# A nanobody against a Streptomyces primase/polymerase domain

The target is the N-terminal region of a bifunctional DNA primase/polymerase from Streptomyces, and the binder is a nanobody of 115 residues.

Target sequence: MAGWAEHGVALLPLGVRFDALRVPGRLVHTAVGSDEPATVGAALRDWLHGPVVRDVRTGDGSGCYYALVAPYALCTPCAPWEESVGRLGAGTYLGVPRIGSQVSPVTFWAVRPEHPGHLCDPIRLAALLSTAETLDAVQP

Starting design: QLQLVESGGGLVQAGGSMRLSCAASRNISDYIMGWHRQAPGKQRELVAKIAFLSPKYADSVKGRFTISRDNTKNTVYLQMNSLKVEDTAVYYCAAQDLFTHQEYWGQGTQVTVSS

Co-folded model of the target and the binder:
């Protein structure tokens, strides 16, 4: 991993070993039922089975999550959320916290990578997003 | 395939509390779990549902009822506090598969709130 920030962030090329799916924080928190980092991290680890970076924007506590997925992986069930979920791949980079480093409160591993090839299941990500939509569509 | 069995219903005085349980025949991690109710002469209505840790409630029960789940026991609960006569109904446990959207229903348990 190449790192060039003294604050413990490494810049990873996407489209080589993995891509990233960027998900609005509000959707994750709606589905999980919490915005507490430890609670969300545990739920995402148990559900997605792969590494996730949390990025909290200044002035907006919702921010986003980046789920690391296989490069070029297809997710046909993800299509309904194309407008909300961004795919980051070849030709881009993702800044991630170095393992074991303390990073700023706005960027950290929600789910740490556990081993080589530990990547999120995009079909489970689609189910998470569908859950958020279903919960928001509650009828009286 | 998924079987749901409700328990804990019965007679309770207005202002009282009661806890319903729903035991599932298999792991419920991949389901949205919920409670619905049907009073005599009325349509069945959603009471509460929960996915992961995210509960949603009908307006008529917010602040009085709490849904929770214990995946290790394959059980979902409905804690009902400050019960009113209008909460009298048959309460049904329901599950919806997160991937297939298939729905499963229990047979219901009667809750009667007396004044």
């Amino acid at each position: 991993m190449a790192g060039w920030a003294e604050h413990g962030v490494a810049l990873l090329p996407l489209g080589v070993r993995f891509d990233a799916l960027r998900v609005p924080g509000r959707l994750v928190h709606t589905a999980v039922g919490s915005d507490e980092p430890a609670t969300v991290g545990a739920a995402l680890r148990d559900w997605l089975h792969g590494p996730v970076v949390r990025d909290v924007r200044t002035g907006d506590g919702s921010g986003c999550y980046y789920a690391l997925v296989a490069p070029y992986a297809l997710c046909t069930p993800c299509a309904p959320w194309e407008e909300s979920v961004g795919r980051l791949g070849a030709g881009t980079y993702l800044g991630v916290p170095r393992i074991g480093s303390q990073v700023s409160p706005v960027t950290f591993w929600a789910v740490r990578p556990e081993h080589p090839g530990h990547l999120c299941d995009p079909i489970r990500l689609a189910a998470l997003l569908s859950t958020a939509e279903t919960l928001d569509a509650v009828q009286p | 395939q998924l079987q749901l069995v409700e328990s804990g219903g019965g007679l309770v005085q207005a202002g009282g509390s009661m806890r319903l349980s729903c035991a599932a025949s298999r792991n419920i991690s991949d389901y949205i779990m919920g409670w619905h109710r049907q009073a005599p002469g009325k349509q069945r209505e959603l009471v509460a549902k929960i996915a992961f840790l995210s509960p949603k409630y009908a307006d008529s029960v917010k602040g009085r009822f709490t849904i929770s789940r214990d995946n290790t026991k394959n059980t979902v609960y409905l804690q009902m506090n400050s019960l009113k006569v209008e909460d009298t109904a048959v309460y049904y446990c329901a599950a919806q598969d997160l991937f297939t959207h298939q729905e499963y229903w229990g047979q219901g348990t009667q809750v009667t709130v007396s004044s």

All structures and changes in binding described here are computed, and none has been confirmed by measurement. Numbering is sequential along each chain and follows no antibody scheme.

The starting design sits on a mostly helical surface. In its CDR2 loop, Phe52 lies among target Ala31, Val32, Trp47, Leu128 and Thr131, while Leu53 and Ser54 form backbone hydrogen bonds with target Val32. Binder Lys49, Ala51 and Lys56 gather around target Leu135, with Lys56 also forming a salt bridge to target Asp136. CDR1 places Asp30 against target Trp47 and Ile32 against target Thr134. In CDR3, Leu98 and Phe99 meet the same tryptophan.

## Step 1. Leu53 to Arg and Phe99 to Met

With these substitutions, the binder is predicted to hold the target less firmly. Previously, Leu53 bonds to the backbone of target Val32, and Phe99 covers target Trp47, Ile123, Arg124 and Ala127. The variant cannot be placed reliably, so its contacts are unknown and neither change can be singled out. The starting design stays.

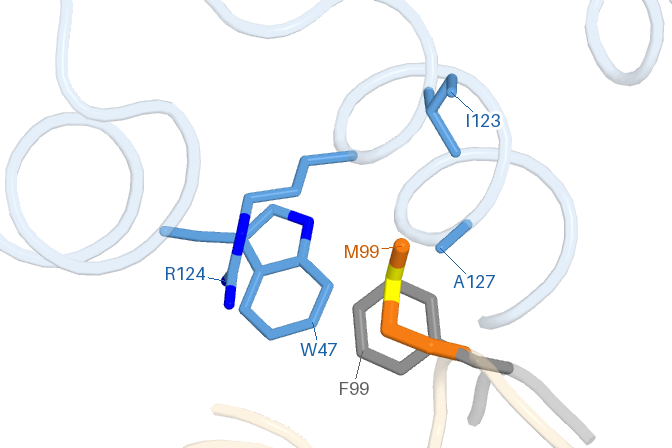
Phe99 to Met beside target Trp47, Ile123, Arg124 and Ala127, with the old side chain gray, the new one orange and target residues blue. Dashes in these pictures mark polar contacts in a single prediction; the discussion ignores those that don't recur across predictions.

## Step 2. Ser29 to Trp

When Ser29 to Trp is introduced in CDR1, the modelled complex is far weaker. The serine only grazes target Trp47, and the variant finds no dependable binding position. A bulky indole may not fit at this edge, or may distort the loop. The substitution is dropped.

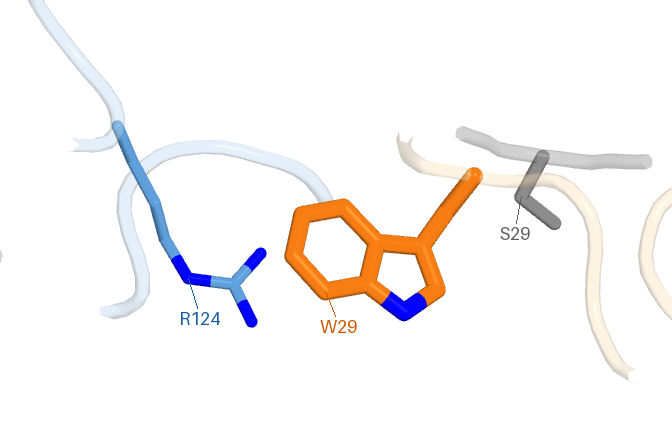
Ser29 to Trp, shown with target Arg124.

## Step 3. Leu53 to His and Phe99 to Leu

It seems that this pair, placed in the starting design, is favorable to predicted binding. His53 keeps the backbone bond to target Val32 and adds packing against target Val32, Gly33 and Thr39. Leu99 still meets target Trp47 and Arg124 but no longer reaches Ile123 or Ala127.

Binder Ser54 trades a backbone partner, target Thr30, for Gly33, while binder Phe52 and Leu98 lose some packing. The histidine's added contacts plausibly outweigh these losses, though it is not tested alone. Both substitutions are carried forward.

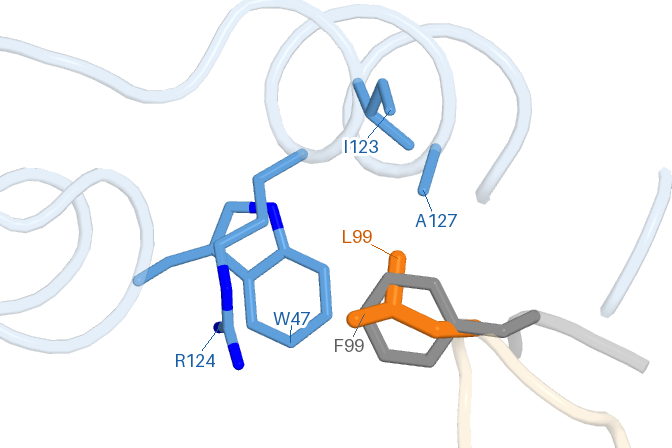
Phe99 to Leu beside target Trp47, Ile123, Arg124 and Ala127.

## Step 4. Ile50 to Arg, Ser54 to Val and Leu99 to Phe

This variant is expected to bind far more weakly than the best design so far, and is set aside. Beforehand, Ile50 hardly reaches target Leu135, and Ser54 bonds to the backbone of target Ala31 and Gly33. No trustworthy arrangement emerges afterward. Since the starting design accommodates Phe99, the likelier causes are the new charge at 50 or the lost hydroxyl at 54.

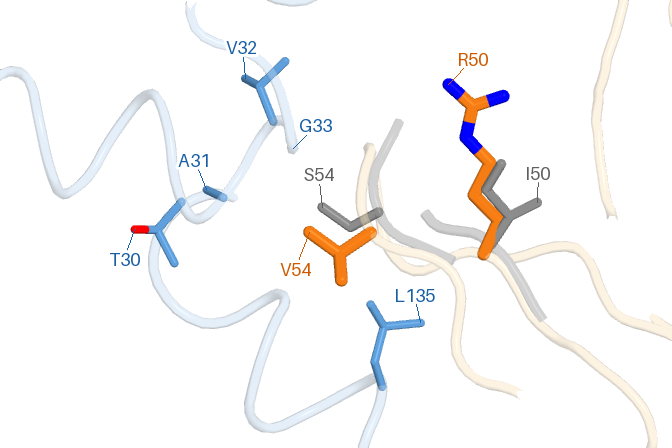
Ser54 to Val and Ile50 to Arg, laid onto the earlier pose, with target Thr30, Ala31, Val32, Gly33 and Leu135.

## Step 5. Lys56 to Arg

Taken alone, Lys56 to Arg is predicted to bind the target more tightly than the best design so far. Both side chains lie against target Leu135 and pair with target Asp136, so the contacts do not explain the gain. Arginine's flat guanidinium group may engage the carboxylate with better geometry. Arg56 is kept.

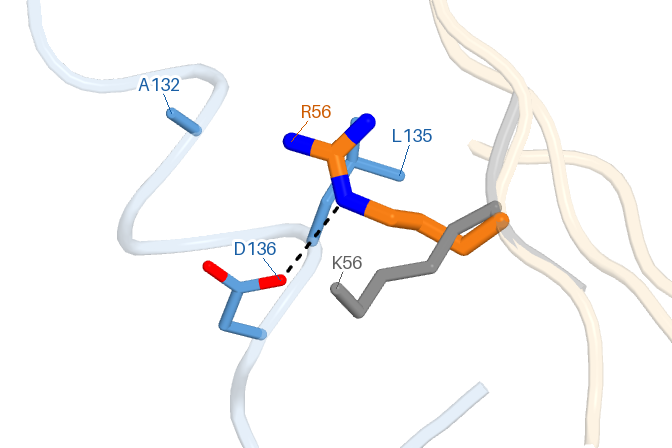
Lys56 to Arg beside target Ala132, Leu135 and Asp136.

## Step 6. Gln96 to Leu, Leu99 to Phe and Glu103 to Tyr

Under these CDR3 substitutions, computed affinity goes down sharply. Gln96 only skirts target Gln139 and Pro140, whereas Leu96 rests on target Thr134. Phe99 regains target Ile123 and Ala127, and Tyr103 meets target Pro140 as the glutamate does. Meanwhile, binder His53 loses its packing with target Val32 and Gly33. Added contact in CDR3 may therefore come at the expense of CDR2, although the cause is not isolated. The variant is discarded.

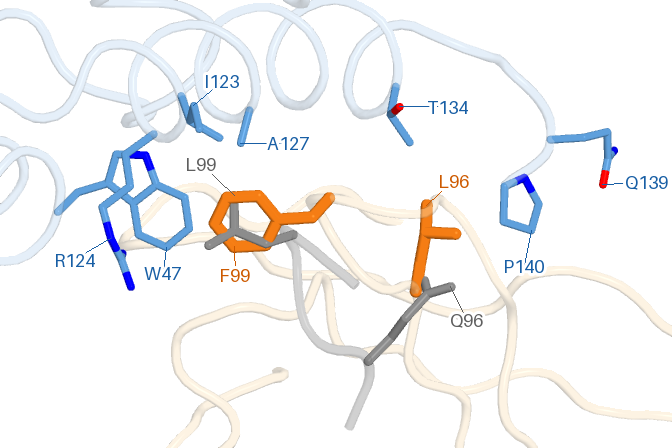
Leu99 to Phe and Gln96 to Leu, with target Trp47, Ile123, Arg124, Ala127, Thr134, Gln139 and Pro140.

## Step 7. Leu98 to Met

With Leu98 to Met, the binder is predicted to hold the target about as firmly. Methionine keeps the contact with target Trp47 and adds target Thr131. Binder Ile32 also gains that threonine as binder Phe52 loses it, and nearby hydrogen bonds shift. These exchanges appear to cancel, and Leu98 stays.

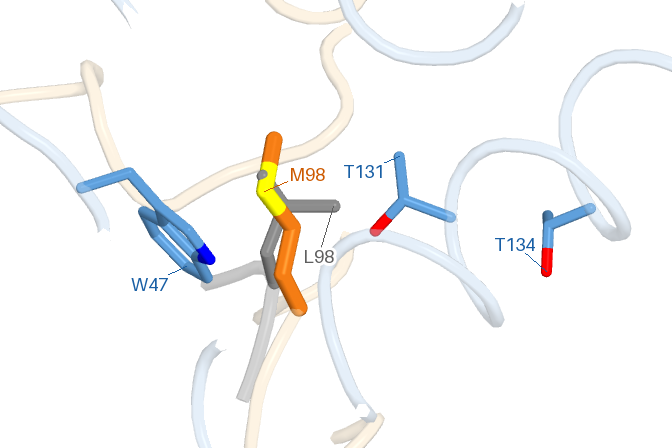
Leu98 to Met beside target Trp47, Thr131 and Thr134.

## Step 8. Asp30 to Met, Lys49 to Val and His53 to Asn

When these substitutions are introduced, the modelled complex is much weaker. Asp30, which by now forms a salt bridge with target Arg124 and touches Trp47, gives way to a methionine lying on target Ile123. Lys49's bonds to the backbone of target Leu135, Ala137 and Gln139 vanish, as does His53's hold around target Val32. Neither Val49 nor Asn53 makes lasting contact, and the binder sits differently, probably because several polar anchors go at once. None of the changes is kept.

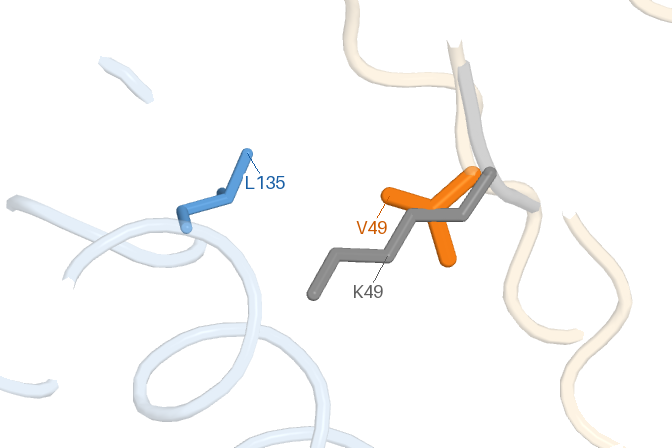
Lys49 to Val near target Leu135, with the old binder laid onto the new pose.

## Step 9. Ser29 to Gly, Leu98 to Met and Leu99 to Phe

In the best design so far, this combination seems favorable to predicted binding. Position 29 remains at the fringe of target Trp47, and Met98 lies against that ring as leucine does. Phe99 extends the covered surface to target Ile123 and Ala127. Among other shifts, binder Phe52 recovers target Ala31, and binder Ile32 moves from target Leu135 to Thr131. Glycine's flexibility may help the loops settle, but this step cannot apportion the gain. All three are carried forward.

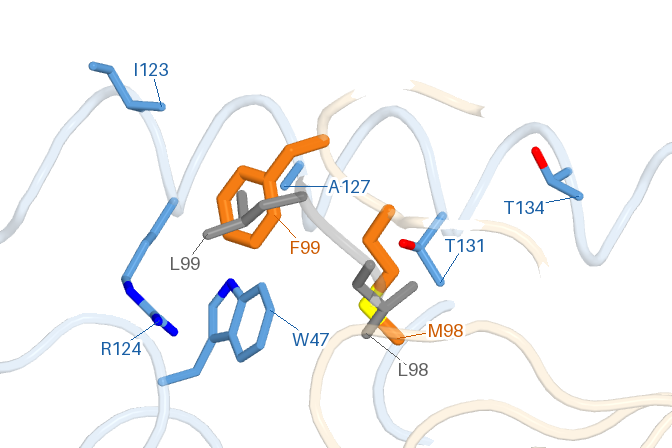
Leu99 to Phe and Leu98 to Met, with target Trp47, Ile123, Arg124, Ala127, Thr131 and Thr134.

## Step 10. Phe52 to Ile, Ser54 to Phe and Arg56 to Met

This variant is expected to show far weaker binding than the best design so far. It removes the ring seated between target Val32, Trp47 and Leu128, the serine bonded to target Thr30, and the charge paired with target Asp136. Any of these losses could matter, and the model offers no reliable complex to distinguish them. The variant is dropped.

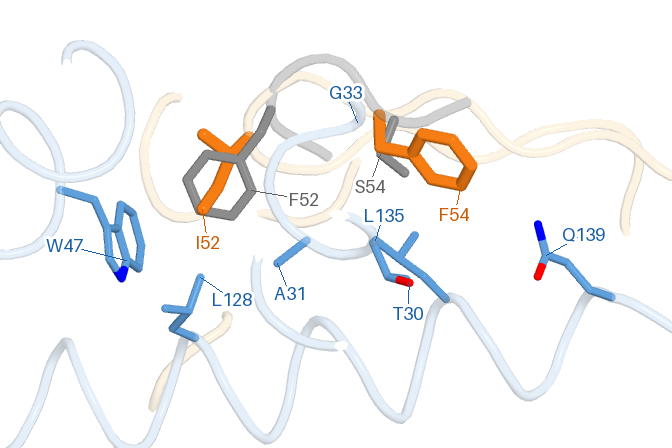
Phe52 to Ile and Ser54 to Phe, with target Thr30, Ala31, Gly33, Trp47, Leu128 and Leu135.

## Step 11. Phe52 to Trp

Taken alone, the Phe52 to Trp variant may well bind as tightly as the best design so far, according to the prediction. The indole touches the same target residues as the phenyl ring. This largely hydrophobic hollow apparently accepts a larger aromatic without rewarding it, and Phe52 remains.

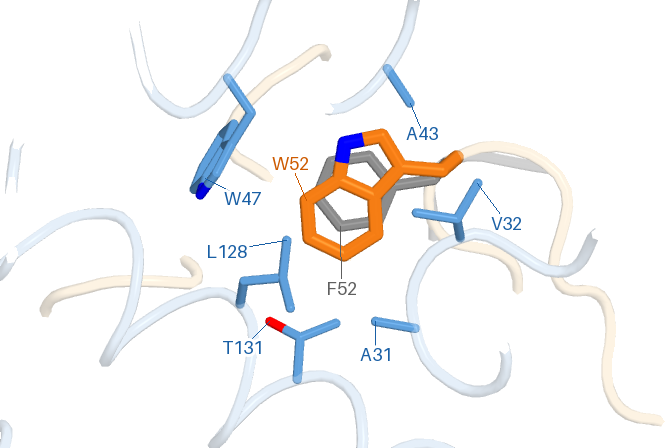
Phe52 to Trp among target Ala31, Val32, Ala43, Trp47, Leu128 and Thr131.

## Step 12. Met98 to Leu

Under Met98 to Leu, predicted affinity falls steeply. Either residue touches target Trp47, but with leucine, binder Ile32 loses target Thr131 and binder Phe52 loses target Ala31. The bond to the backbone of target Leu135 passes from binder Arg56 to Lys49.

The unbranched methionine may let its neighbors seat more closely. Because the two residues perform alike in step 7, this advantage appears to depend on binder Gly29, Phe99 or both. Met98 is retained.

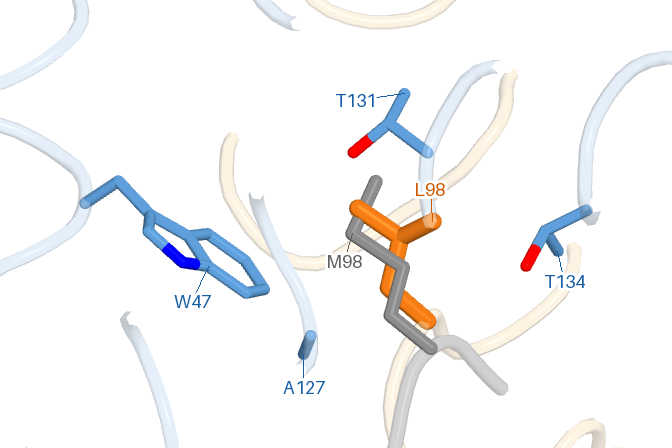
Met98 to Leu beside target Trp47, Ala127, Thr131 and Thr134.

## Step 13. Asp30 to Phe, Ile32 to Leu and Arg56 to Phe

With these substitutions, the binder is predicted to hold the target far less firmly. Phenylalanines cannot replace the salt bridges to target Arg124 and Asp136, and leucine reshapes the side chain facing target Thr131 and Thr134. Lost charge pairing is a reasonable explanation, but the variant's placement is too uncertain to confirm it. The changes are not kept.

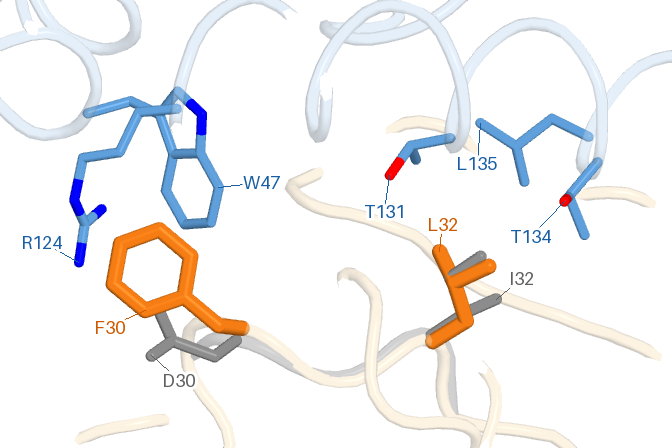
Asp30 to Phe and Ile32 to Leu, laid onto the earlier pose, with target Trp47, Arg124, Thr131, Thr134 and Leu135.

## Step 14. Gly29 to Met and Asp30 to Glu

When this pair is introduced, the modelled complex is about as tight as before. Met29, like glycine, only brushes target Trp47. Glu30 preserves both the contact with that ring and the salt bridge to target Arg124, suggesting that charge matters more here than length. Gly29 and Asp30 stay.

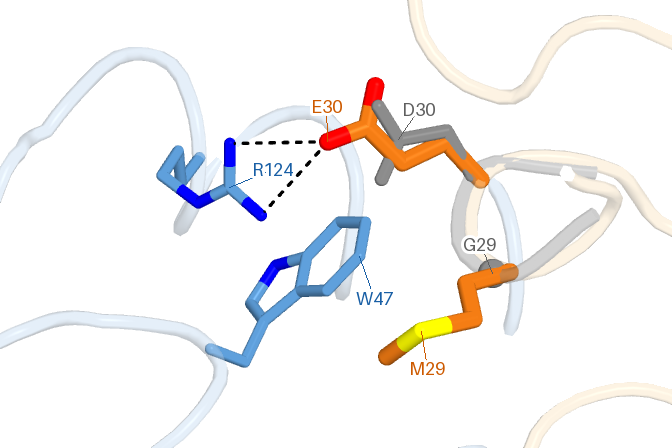
Asp30 to Glu and Gly29 to Met beside target Trp47 and Arg124.

## Step 15. Gly29 to Val and Phe99 to Lys

It seems that these substitutions are unfavorable to predicted binding. Val29 remains marginal to the interface. Lys99 gives up the phenylalanine's packing and brings a positive charge close to target Arg124. Repulsion and lost hydrophobic contact are the likely causes, though valine may contribute. Neither is adopted.

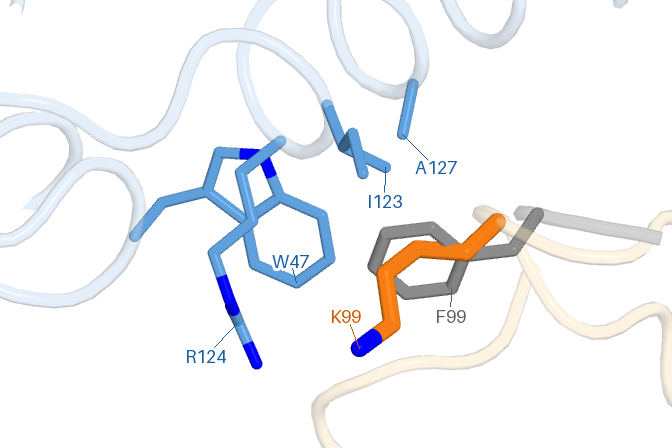
Phe99 to Lys beside target Trp47, Ile123, Arg124 and Ala127.

## The resulting design and what the target wants

The best design overall is that of step 9, with a confidently modelled interface and far better predicted binding than the start. It carries Ser29 to Gly, Leu53 to His, Lys56 to Arg and Leu98 to Met.

Final design: QLQLVESGGGLVQAGGSMRLSCAASRNIGDYIMGWHRQAPGKQRELVAKIAFHSPRYADSVKGRFTISRDNTKNTVYLQMNSLKVEDTAVYYCAAQDMFTHQEYWGQGTQVTVSS

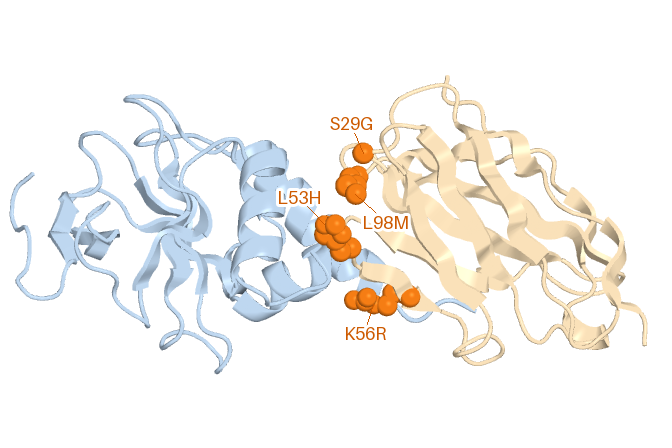
The whole final complex, with the target pale blue, the binder pale orange and side chains that differ from the start as orange spheres.

The predictions favor a hydrophobic center around target Trp47. On the binder, this means an aromatic at 52, either Phe or Trp, and Met98 alongside Phe99. Leucine at 99 also appears in improved designs, so these positions are best judged together.

Around that center, they favor complementary polar groups: an acid at 30 for target Arg124, and Arg in preference to Lys at 56 for target Asp136. Binder Lys49, His53 and Ser54 supply hydrogen bonds to the target backbone. Apart from the preference for Arg56, this polar picture rests on combined substitutions.

The predictions argue against tryptophan at 29, a positive charge at 99, leucine at 98 once Gly29 and Phe99 are present, and replacing several polar anchors with hydrophobic side chains.